# Fitting a minibinder to an RNA polymerase sigma factor

How can a small protein cover a surface where oily and aromatic side chains lie among lysines, arginines and glutamates? It has to bury the nonpolar groups while leaving each charge with a partner or with access to water. That is the problem posed by this largely helical site on an RNA polymerase sigma factor, whose sequence here may represent a single domain.

Target sequence: MDDKEIIKKIRDGNKEAFKFIVEKYMKLAYSIAYSIVGSREEALDISQEAFIKVYKNLKQFDIKRPFLPWFIKILKNIAIDKIRKGKIKLIPLEVVENKGINQEIKLELERALANLNQEEREIIFLRHFDGYSYKEIAEILDIPIGTVMSRLFYARKKLKKMLEGRI

The starting binder, 79 residues long: MEYLGKKSIKEIAEENYEKNHGSDEHQKKFDIKLIISHPTYELYEKYWNEGATAEEFDELDDKLWGNPELWEKAEKILQ

Co-folded model of the target and the binder:
């Protein structure tokens, strides 16, 4: 069921249909929030706040536009506000568990990821932890696909340079 | 608290998080650690220098890591 169909159902009085938006986008919301704040607990809280804020503001959403970029903007604003107000510390990122990799390599990757800027970290998470295509990432972030290509290229190159000789 | 029937939005989000995050599988074809440490990583730089399209870059991961036979070859190179 696409987003416009779900939103139309909610606007027609079926408020329970919003659960499909939450189920569809929770993994993505968490991943982006985590890439910004580096804390599992905070990323969950931010994701929950974003869904609540989106739900309360669905009437303001222009159904002619893609829902996902609008949602992601709200999510990012919540995360950035928390950092700006000093409510969240700058962080060691917890990398998704990867069986068969020793703890030293995991720590080095986490440190390298933390040294990327926010846009670089975000796109690495979307591609390499969540498995989105370049086209999907372009839609999610509302950027040209060429920008996806260049950010991934340079983010990977930066990670490789940081990890050279350590893994 | 915003409710959608019996469950709040927070509860639905938390349940979805626990379902997906705690059981996430490693995606071999997109594993950044394998990609940046493997000798074939030079193909990304070659593609970039040759002006490859975003679609060609997107497909490179599938060509290198999305096929079990390529994983076997990659593991031999890593030894």
């Amino acid at each position: 069921m696409d987003d416009k169909e779900i939103i139309k159902k909610i606007r027609d009085g079926n408020k329970e249909a919003f659960k499909f938006i939450v189920e569809k986008y929770m993994k993505l919301a968490y991943s982006i929030a985590y890439s910004i704040v580096g804390s599992r607990e905070e990323a969950l809280d931010i994701s929950q706040e974003a869904f609540i804020k989106v739900y309360k503001n669905l009437k303001q959403f222009d159904i002619k536009r893609p829902f996902l970029p609008w949602f992601i903007k709200i999510l990012k604003n919540i995360a950035i506000d928390k950092i700006r107000k000093g409510k969240i510390k700058l962080i060691p990122l917890e990398v998704v568990e990867n069986k068969g990799i020793n703890q030293e390599i995991k720590l080095e990757l986490e440190r390298a990821l933390a040294n990327l800027n926010q846009e670089e970290r975000e796109i690495i998470f979307l591609r390499h932890f969540d498995g989105y295509s370049y086209k999907e990432i372009a839609e999610i972030l509302d950027i040209p696909i060429g920008t996806v290509m260049s950010r991934l290229f340079y983010a990977r190159k930066k990670l490789k340079k940081m990890l050279e000789g350590r893994i | 608290m915003e409710y959608l029937g019996k469950k709040s939005i927070k509860e639905i989000a938390e349940e979805n998080y626990e379902k997906n995050h705690g059981s996430d599988e490693h995606q071999k074809k997109f594993d950044i650690k394998l990609i940046i440490s493997h000798p074939t990583y030079e193909l990304y730089e070659k593609y970039w220098n040759e002006g490859a399209t975003a679609e060609e870059f997107d497909e490179l991961d599938d060509k290198l890591w999305g096929n079990p036979e390529l994983w076997e070859k990659a593991e031999k190179i890593l030894q």

Every structure and binding effect here is a model's presumably reasonable guess, and none has been measured. Each step makes substitutions in the incumbent, the best binder so far, and is compared with it.

## Q79N

Q: What happens when the binder's last residue, Gln79, is shortened to asparagine?

A: Predicted affinity stays about level, and the starting design remains the incumbent. Gln79 has no steady contact, whereas Asn79 hydrogen-bonds to target Asn102. Elsewhere, binder Asp61 loses its salt bridge with target Arg156, so gains and losses may cancel.

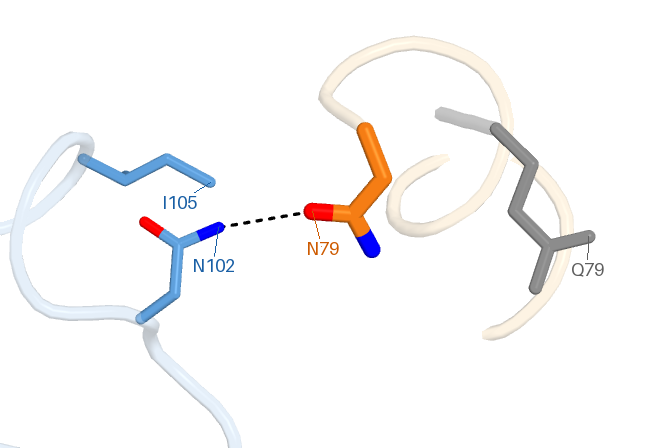
Q79N near target Asn102 and Ile105, with the old binder laid onto the new pose; in close-ups the old side chain is gray, the new one orange and the target's residues blue. Only one of the repeated predictions is pictured each time, with dashes for its possible hydrogen bonds; some don't hold up in repeat predictions, and the text doesn't count them.

## E2D and Y41F

Q: How does the binder fare with a shorter acid at position 2 and no hydroxyl at position 41?

A: The predicted effect is neutral, and neither substitution is kept. In the opening loop, Glu2 rests against target Tyr55 and Lys56, while Asp2 only grazes target Ile52. In helix 2, Phe41 loses the tyrosine's hydrogen bond to the backbone of target Lys157 but lies against Arg156, Lys157 and Lys160. That bond appears dispensable.

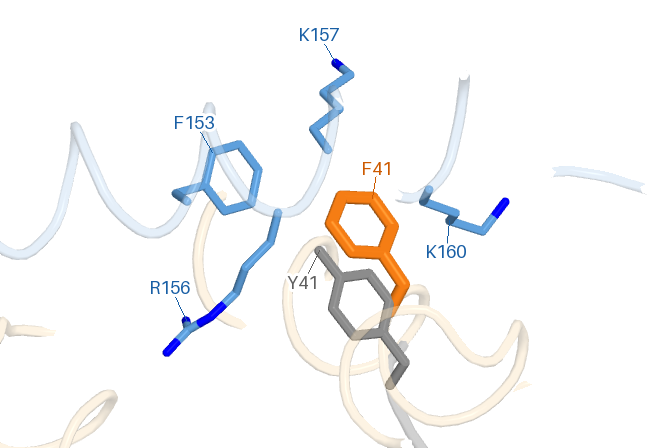
Y41F beside target Phe153, Arg156, Lys157 and Lys160.

## D31E

Q: What does lengthening binder Asp31, in helix 2, by one carbon do?

A: Predicted affinity rises sharply, and D31E enters the incumbent. Asp31 has no steady partner, but Glu31 reaches target Lys106 and Leu109. The extra methylene plausibly supplies nonpolar contact while keeping the acid near a positive charge.

The pose also shifts: binder His21 and His26 meet target Phe129, and binder Asp24 forms a salt bridge with target Arg40. The benefit may owe much to this reseating.

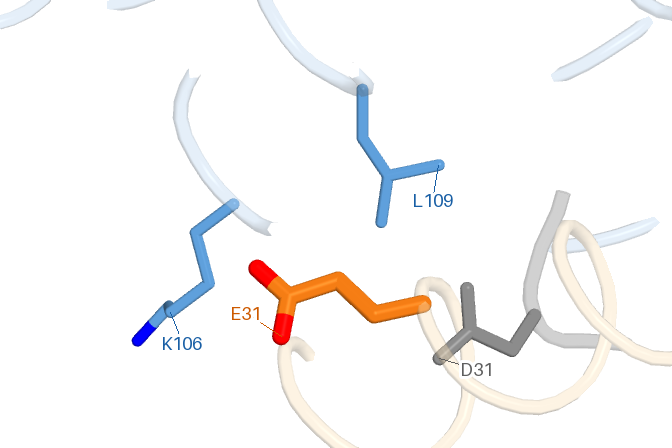
D31E with target Lys106 and Leu109, the old binder laid onto the new pose.

## K10P

Q: What follows when proline replaces Lys10 in the binder's first helix?

A: The predicted effect is strongly negative, so Lys10 stays. Local contacts do not explain it, since both residues touch target Gln48 and Ile52 and make a backbone hydrogen bond to Gln48. Proline lacks an amide hydrogen and may strain the helix. Farther away, binder Glu2 loses a salt bridge with target Lys56, and binder His38 leaves target Ile167.

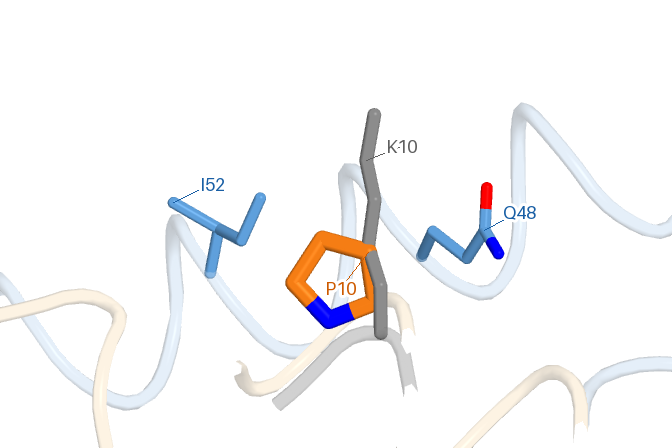
K10P next to target Gln48 and Ile52.

## G5H and H26Y

Q: What comes of histidine at binder position 5 together with tyrosine at position 26?

A: Predicted affinity falls, and the pair is dropped. Gly5, in the opening loop, brushes target Glu16, while His5 has no steady contact. Tyr26 in helix 2 lies against target Phe129, as His26 does. The loop may miss glycine's flexibility, but the two substitutions cannot be judged separately.

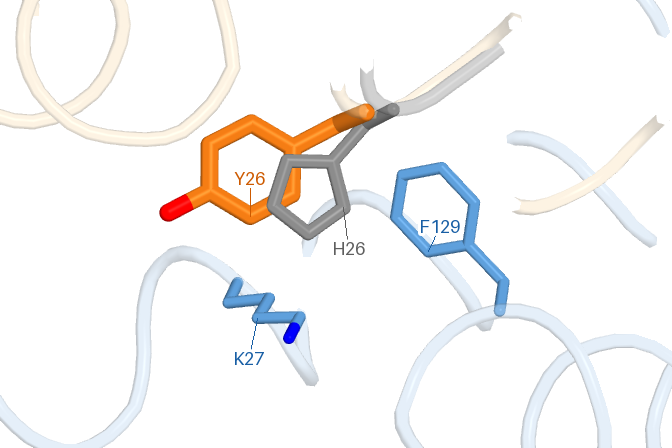
H26Y with target Lys27 and Phe129.

## L34Y

Q: How does tyrosine compare with Leu34 in the binder's second helix?

A: It brings a steep fall in predicted affinity and is discarded. Leu34 touches target Leu113, whereas Tyr34 finds no stable partner. The pose shifts, separating binder Phe30 from Leu113 and breaking the salt bridge between binder Asp24 and target Arg40. A long ring with a polar tip probably cannot fit where leucine does.

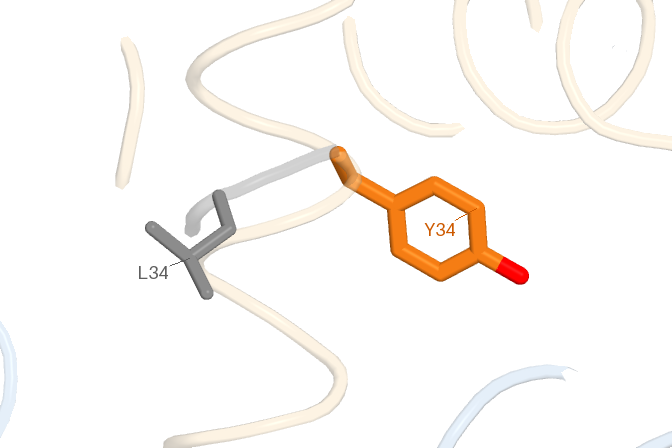
L34Y, with the old binder laid onto the new pose and no target residue close enough to draw.

## I9F

Q: What if binder Ile9, in helix 1, becomes phenylalanine?

A: The predicted effect is large and negative, and Ile9 is retained. Isoleucine nestles among target Phe18, Phe51, Ile52 and Tyr55. Phenylalanine keeps most of these neighbors but exchanges Tyr55 for Val22, and binder Leu4 also loses Tyr55. Both side chains are hydrophobic, so shape is the likely problem.

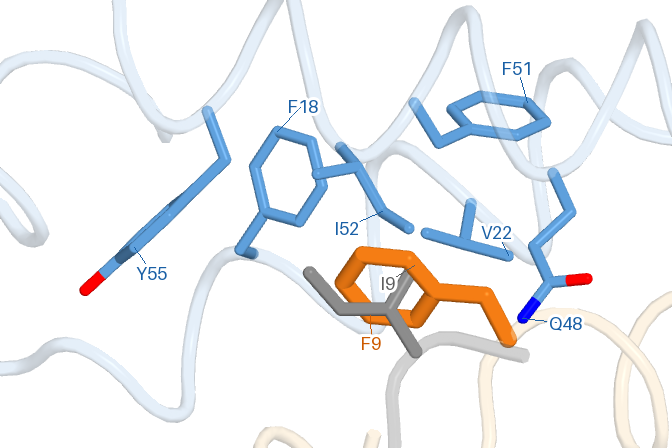
I9F among target Phe18, Val22, Gln48, Phe51, Ile52 and Tyr55.

## Y41L and D58F

Q: How does the binder respond to leucine at position 41 and phenylalanine at position 58?

A: Predicted affinity falls a long way, and the incumbent stands. The model cannot place this variant reliably, so its contacts are unknown. In the incumbent, Tyr41 covers target Arg156, Lys157 and Lys160. Asp58, in helix 3, pairs with target Arg127, touches Ser133 and hydrogen-bonds to the backbone of Tyr134. Phenylalanine can make neither polar bond, a plausible cause, although Y41L may contribute.

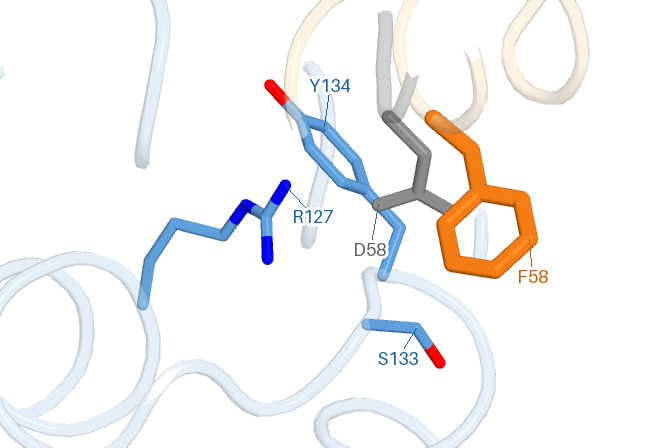
D58F with target Arg127, Ser133 and Tyr134, the variant laid onto the earlier design's pose.

## H26V and Y41Q

Q: What happens when the rings at binder positions 26 and 41 give way to valine and glutamine?

A: Predicted affinity hardly moves, and the pair is not adopted. Val26 still touches target Phe129. Gln41 keeps target Lys160 but gives up Arg156 and Lys157. Neither position seems to require a ring, though compensation is possible: binder His21 trades target Phe129 for Met26 and a hydrogen bond to the Lys27 backbone.

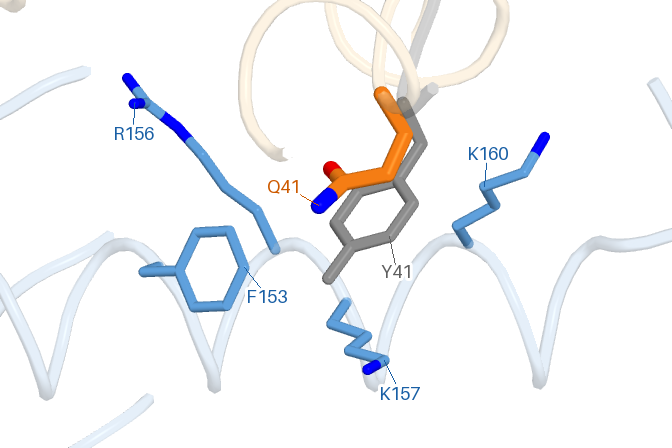
Y41Q beside target Phe153, Arg156, Lys157 and Lys160.

## D24Y and D61Q

Q: What is the result of exchanging binder Asp24 for tyrosine and Asp61 for glutamine?

A: The result is a strongly negative predicted effect, and both aspartates stay. In helix 2, Asp24 forms a salt bridge with target Arg40, while Tyr24 instead lies against target Met26, Lys27 and Tyr30. In helix 3, Gln61 replaces salt bridges to target Arg127 and Arg156 with hydrogen bonds to Arg127 and His128.

The pose shifts too, and binder His21 loses target Lys27, Tyr30 and Phe129. Neutral contacts seem a poor exchange for the charge pairs, but either substitution could dominate.

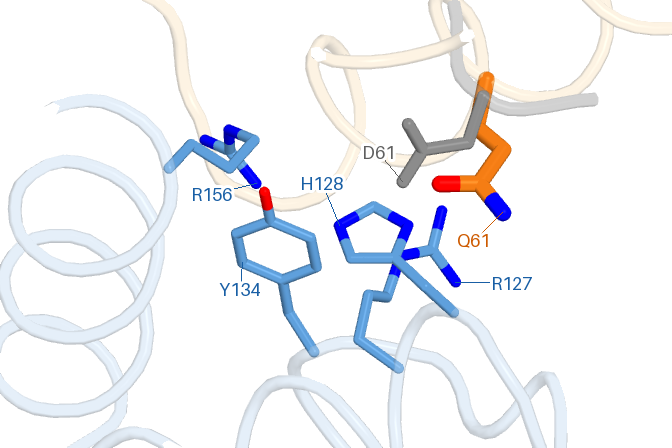
D61Q with target Arg127, His128, Tyr134 and Arg156.

## Q27N

Q: Does the length of the amide at binder position 27, in helix 2, matter?

A: The predicted effect is negligible, and Gln27 remains. Asparagine loses glutamine's packing against target Tyr34 but preserves the hydrogen bond to it, which may be all this position needs.

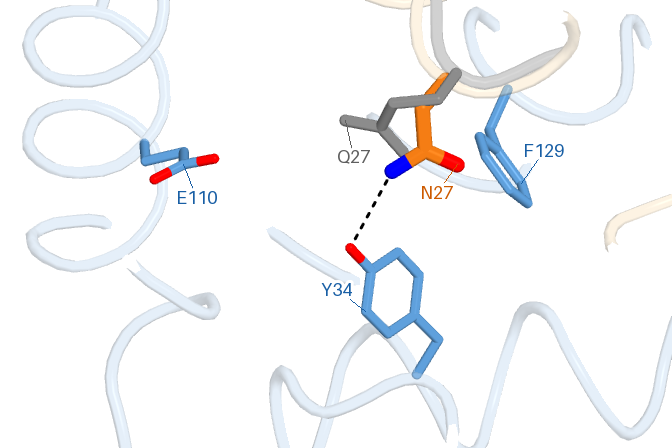
Q27N near target Tyr34, Glu110 and Phe129.

## L4Q

Q: What does glutamine do in place of Leu4 in the binder's opening loop?

A: Predicted affinity holds steady, leaving the incumbent in place. Leu4 contacts target Phe18, Lys19 and Tyr55, while Gln4 has no lasting partner. The loop appears to compensate, with binder Met1 taking up target Tyr55 and binder Tyr3 meeting target Lys15 and Glu16.

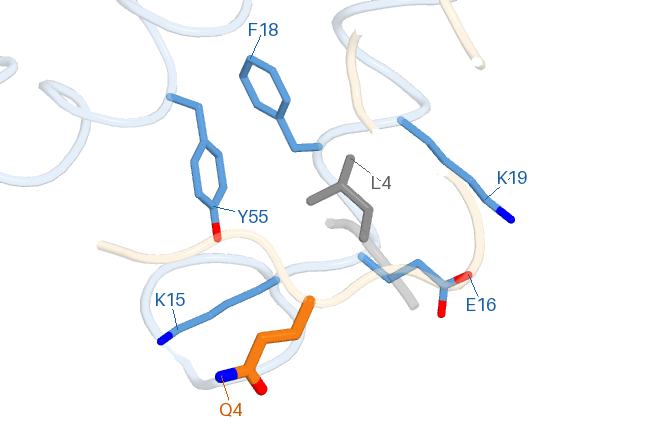
L4Q with target Lys15, Glu16, Phe18, Lys19 and Tyr55.

## S37D

Q: What happens when binder Ser37, in helix 2, becomes aspartate?

A: Predicted affinity falls heavily, and serine is kept. Ser37 only skims target His128, and Asp37 has no steady contact, so direct interactions explain little. Nearby, binder Phe30 loses target Phe125, and binder Lys33 loses its hydrogen bond to the target's His128 backbone. An unpaired charge may disturb how this helix sits.

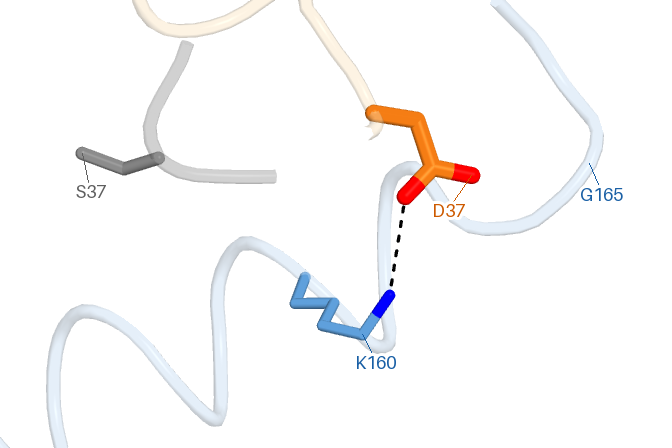
S37D near target Lys160 and Gly165, the old binder laid onto the new pose.

## L4N

Q: How does asparagine fare in place of binder Leu4?

A: The predicted effect is essentially nil, and Leu4 stays. Asn4 gives up target Phe18, Lys19 and Tyr55 and just brushes Lys15. Binder Met1 moves onto target Ile10 and Tyr55, again suggesting an adaptable loop. Binder Glu2 loses its salt bridge to target Lys56 here and with L4Q, so that loss alone probably does not explain the earlier declines.

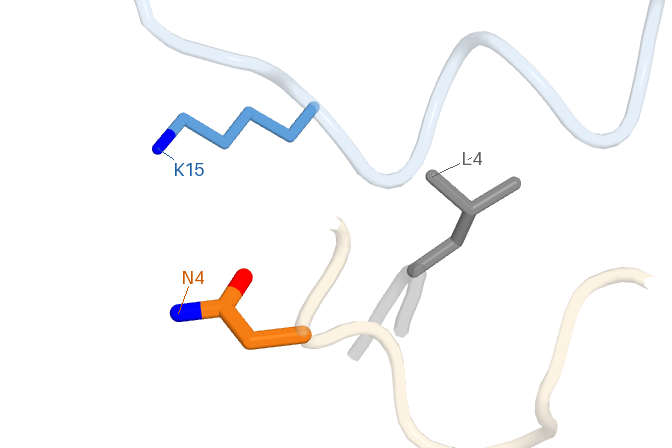
L4N beside target Lys15, the old binder laid onto the new pose.

## F30W and D58F

Q: What follows from tryptophan at binder position 30 combined with phenylalanine at position 58?

A: Predicted affinity falls drastically, and neither is carried forward. No trustworthy pose emerges. The incumbent's Phe30 sits among target Leu113, Ile124, Phe125, His128 and Phe129, where tryptophan may be too bulky. D58F again removes the acid that pairs with target Arg127. Its presence in both variants that lack a reliable pose makes it suspect, but it is never tested alone.

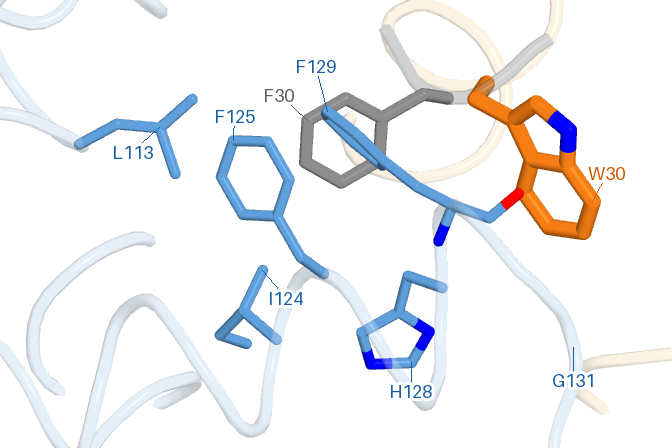
F30W among target Leu113, Ile124, Phe125, His128, Phe129 and Gly131.

## E31H and A54P

Q: What do histidine at binder position 31 and proline at position 54 change?

A: Predicted affinity is much the same, so the incumbent is unchanged. His31 keeps glutamate's contacts with target Lys106 and Leu109 and adds a hydrogen bond to target Glu110. This suggests that reach matters more than negative charge at position 31. In helix 3, Pro54 touches target Tyr134, Ile145 and Met149 just as alanine does, so this spot appears to accommodate a compact ring.

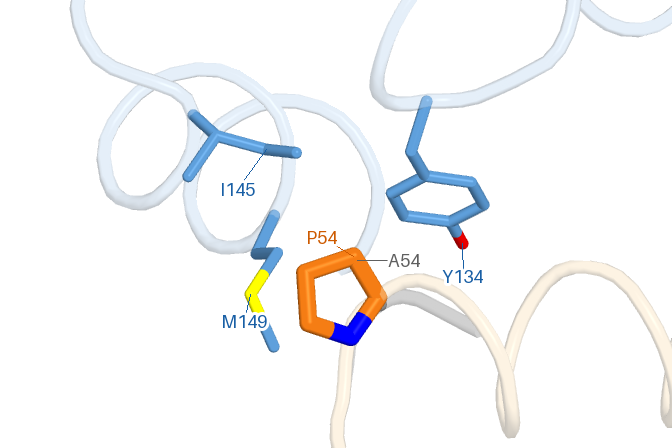
A54P with target Tyr134, Ile145 and Met149.

## N16L and H21S

Q: What happens with leucine for binder Asn16 and serine for binder His21?

A: The predicted effect is positive, and both join D31E in the incumbent. In helix 1, Asn16 touches only target Met26, whereas Leu16 also reaches Val22 and Glu23. In the following loop, Ser21 retains target Tyr30 and Phe129 but lacks histidine's contact with Lys27 and its backbone hydrogen bond to Arg40. Better nonpolar coverage by leucine is a reasonable explanation, though neither substitution is tested separately.

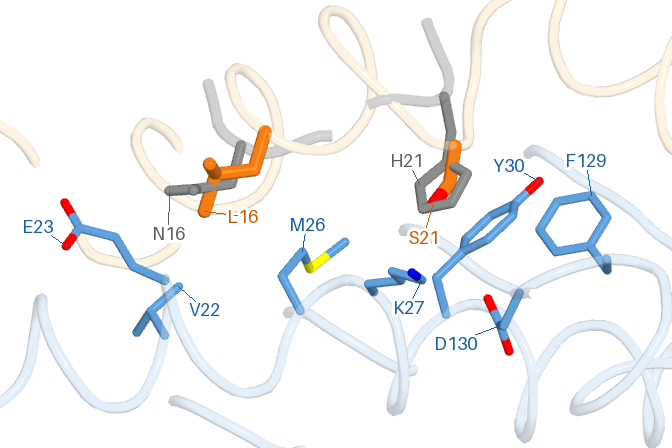
N16L and H21S with target Val22, Glu23, Met26, Lys27, Tyr30, Phe129 and Asp130.

## S37D and Y41F

Q: How does the updated binder take aspartate at position 37 with phenylalanine at position 41?

A: The predicted effect is heavily negative, and the pair is set aside. Ser37 lightly touches target His128 and Arg156, while Asp37 holds neither. Phe41 keeps target Arg156 and Lys160 but loses Phe153 and Lys157. S37D is the likelier cause, since it sharply lowers predicted affinity alone, whereas the earlier pair containing Y41F is neutral.

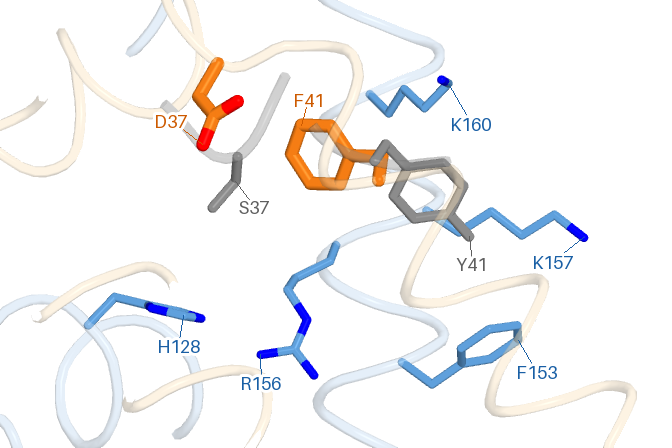
S37D and Y41F with target His128, Phe153, Arg156, Lys157 and Lys160.

## The overall best design

The best binder carries N16L, H21S and D31E. Its predicted affinity is far above that of the start, and its interface is modelled with confidence.

Final sequence: MEYLGKKSIKEIAEELYEKNSGSDEHQKKFEIKLIISHPTYELYEKYWNEGATAEEFDELDDKLWGNPELWEKAEKILQ

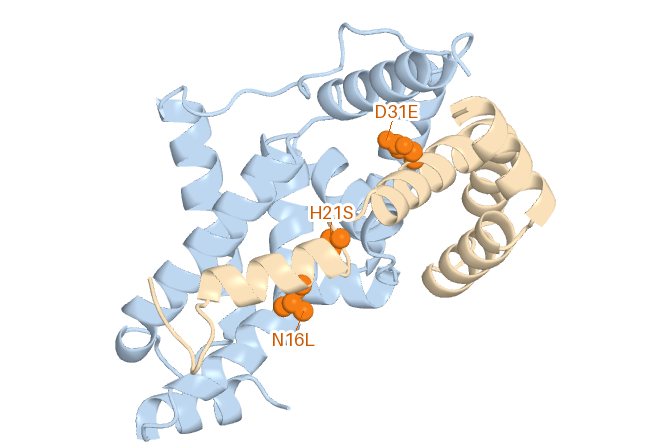
The whole final complex, with the target pale blue, the binder pale orange and side chains that differ from the start as orange spheres.

## What this target wants from a binder

The predictions favor nonpolar side chains of well-matched shape: binder Ile9 against target Phe18, Phe51, Ile52 and Tyr55, and binder Phe30 and Leu34 against target Leu113 and its surroundings. Position 31 seems to need the reach to meet target Lys106 and Leu109, which glutamate and histidine both have. Leu16, over target Val22 and Met26, is favored in combination with Ser21. Binder Trp48 and Phe57 cover target Met149, although neither is varied.

The predictions also favor keeping acids opposite the target's arginines: binder Asp24 at Arg40, Asp58 at Arg127, and Asp61 at Arg127 and Arg156. This evidence comes from paired substitutions. Binder positions 4 and 27 tolerate the amides tried, and positions 26, 41 and 54 show some latitude.

The changes to avoid, as modelled, are phenylalanine at binder position 9, proline at 10, tyrosine at 34 and aspartate at 37. With less certainty, the predictions also argue against enlarging Phe30 or exchanging the arginine-facing acids for neutral side chains.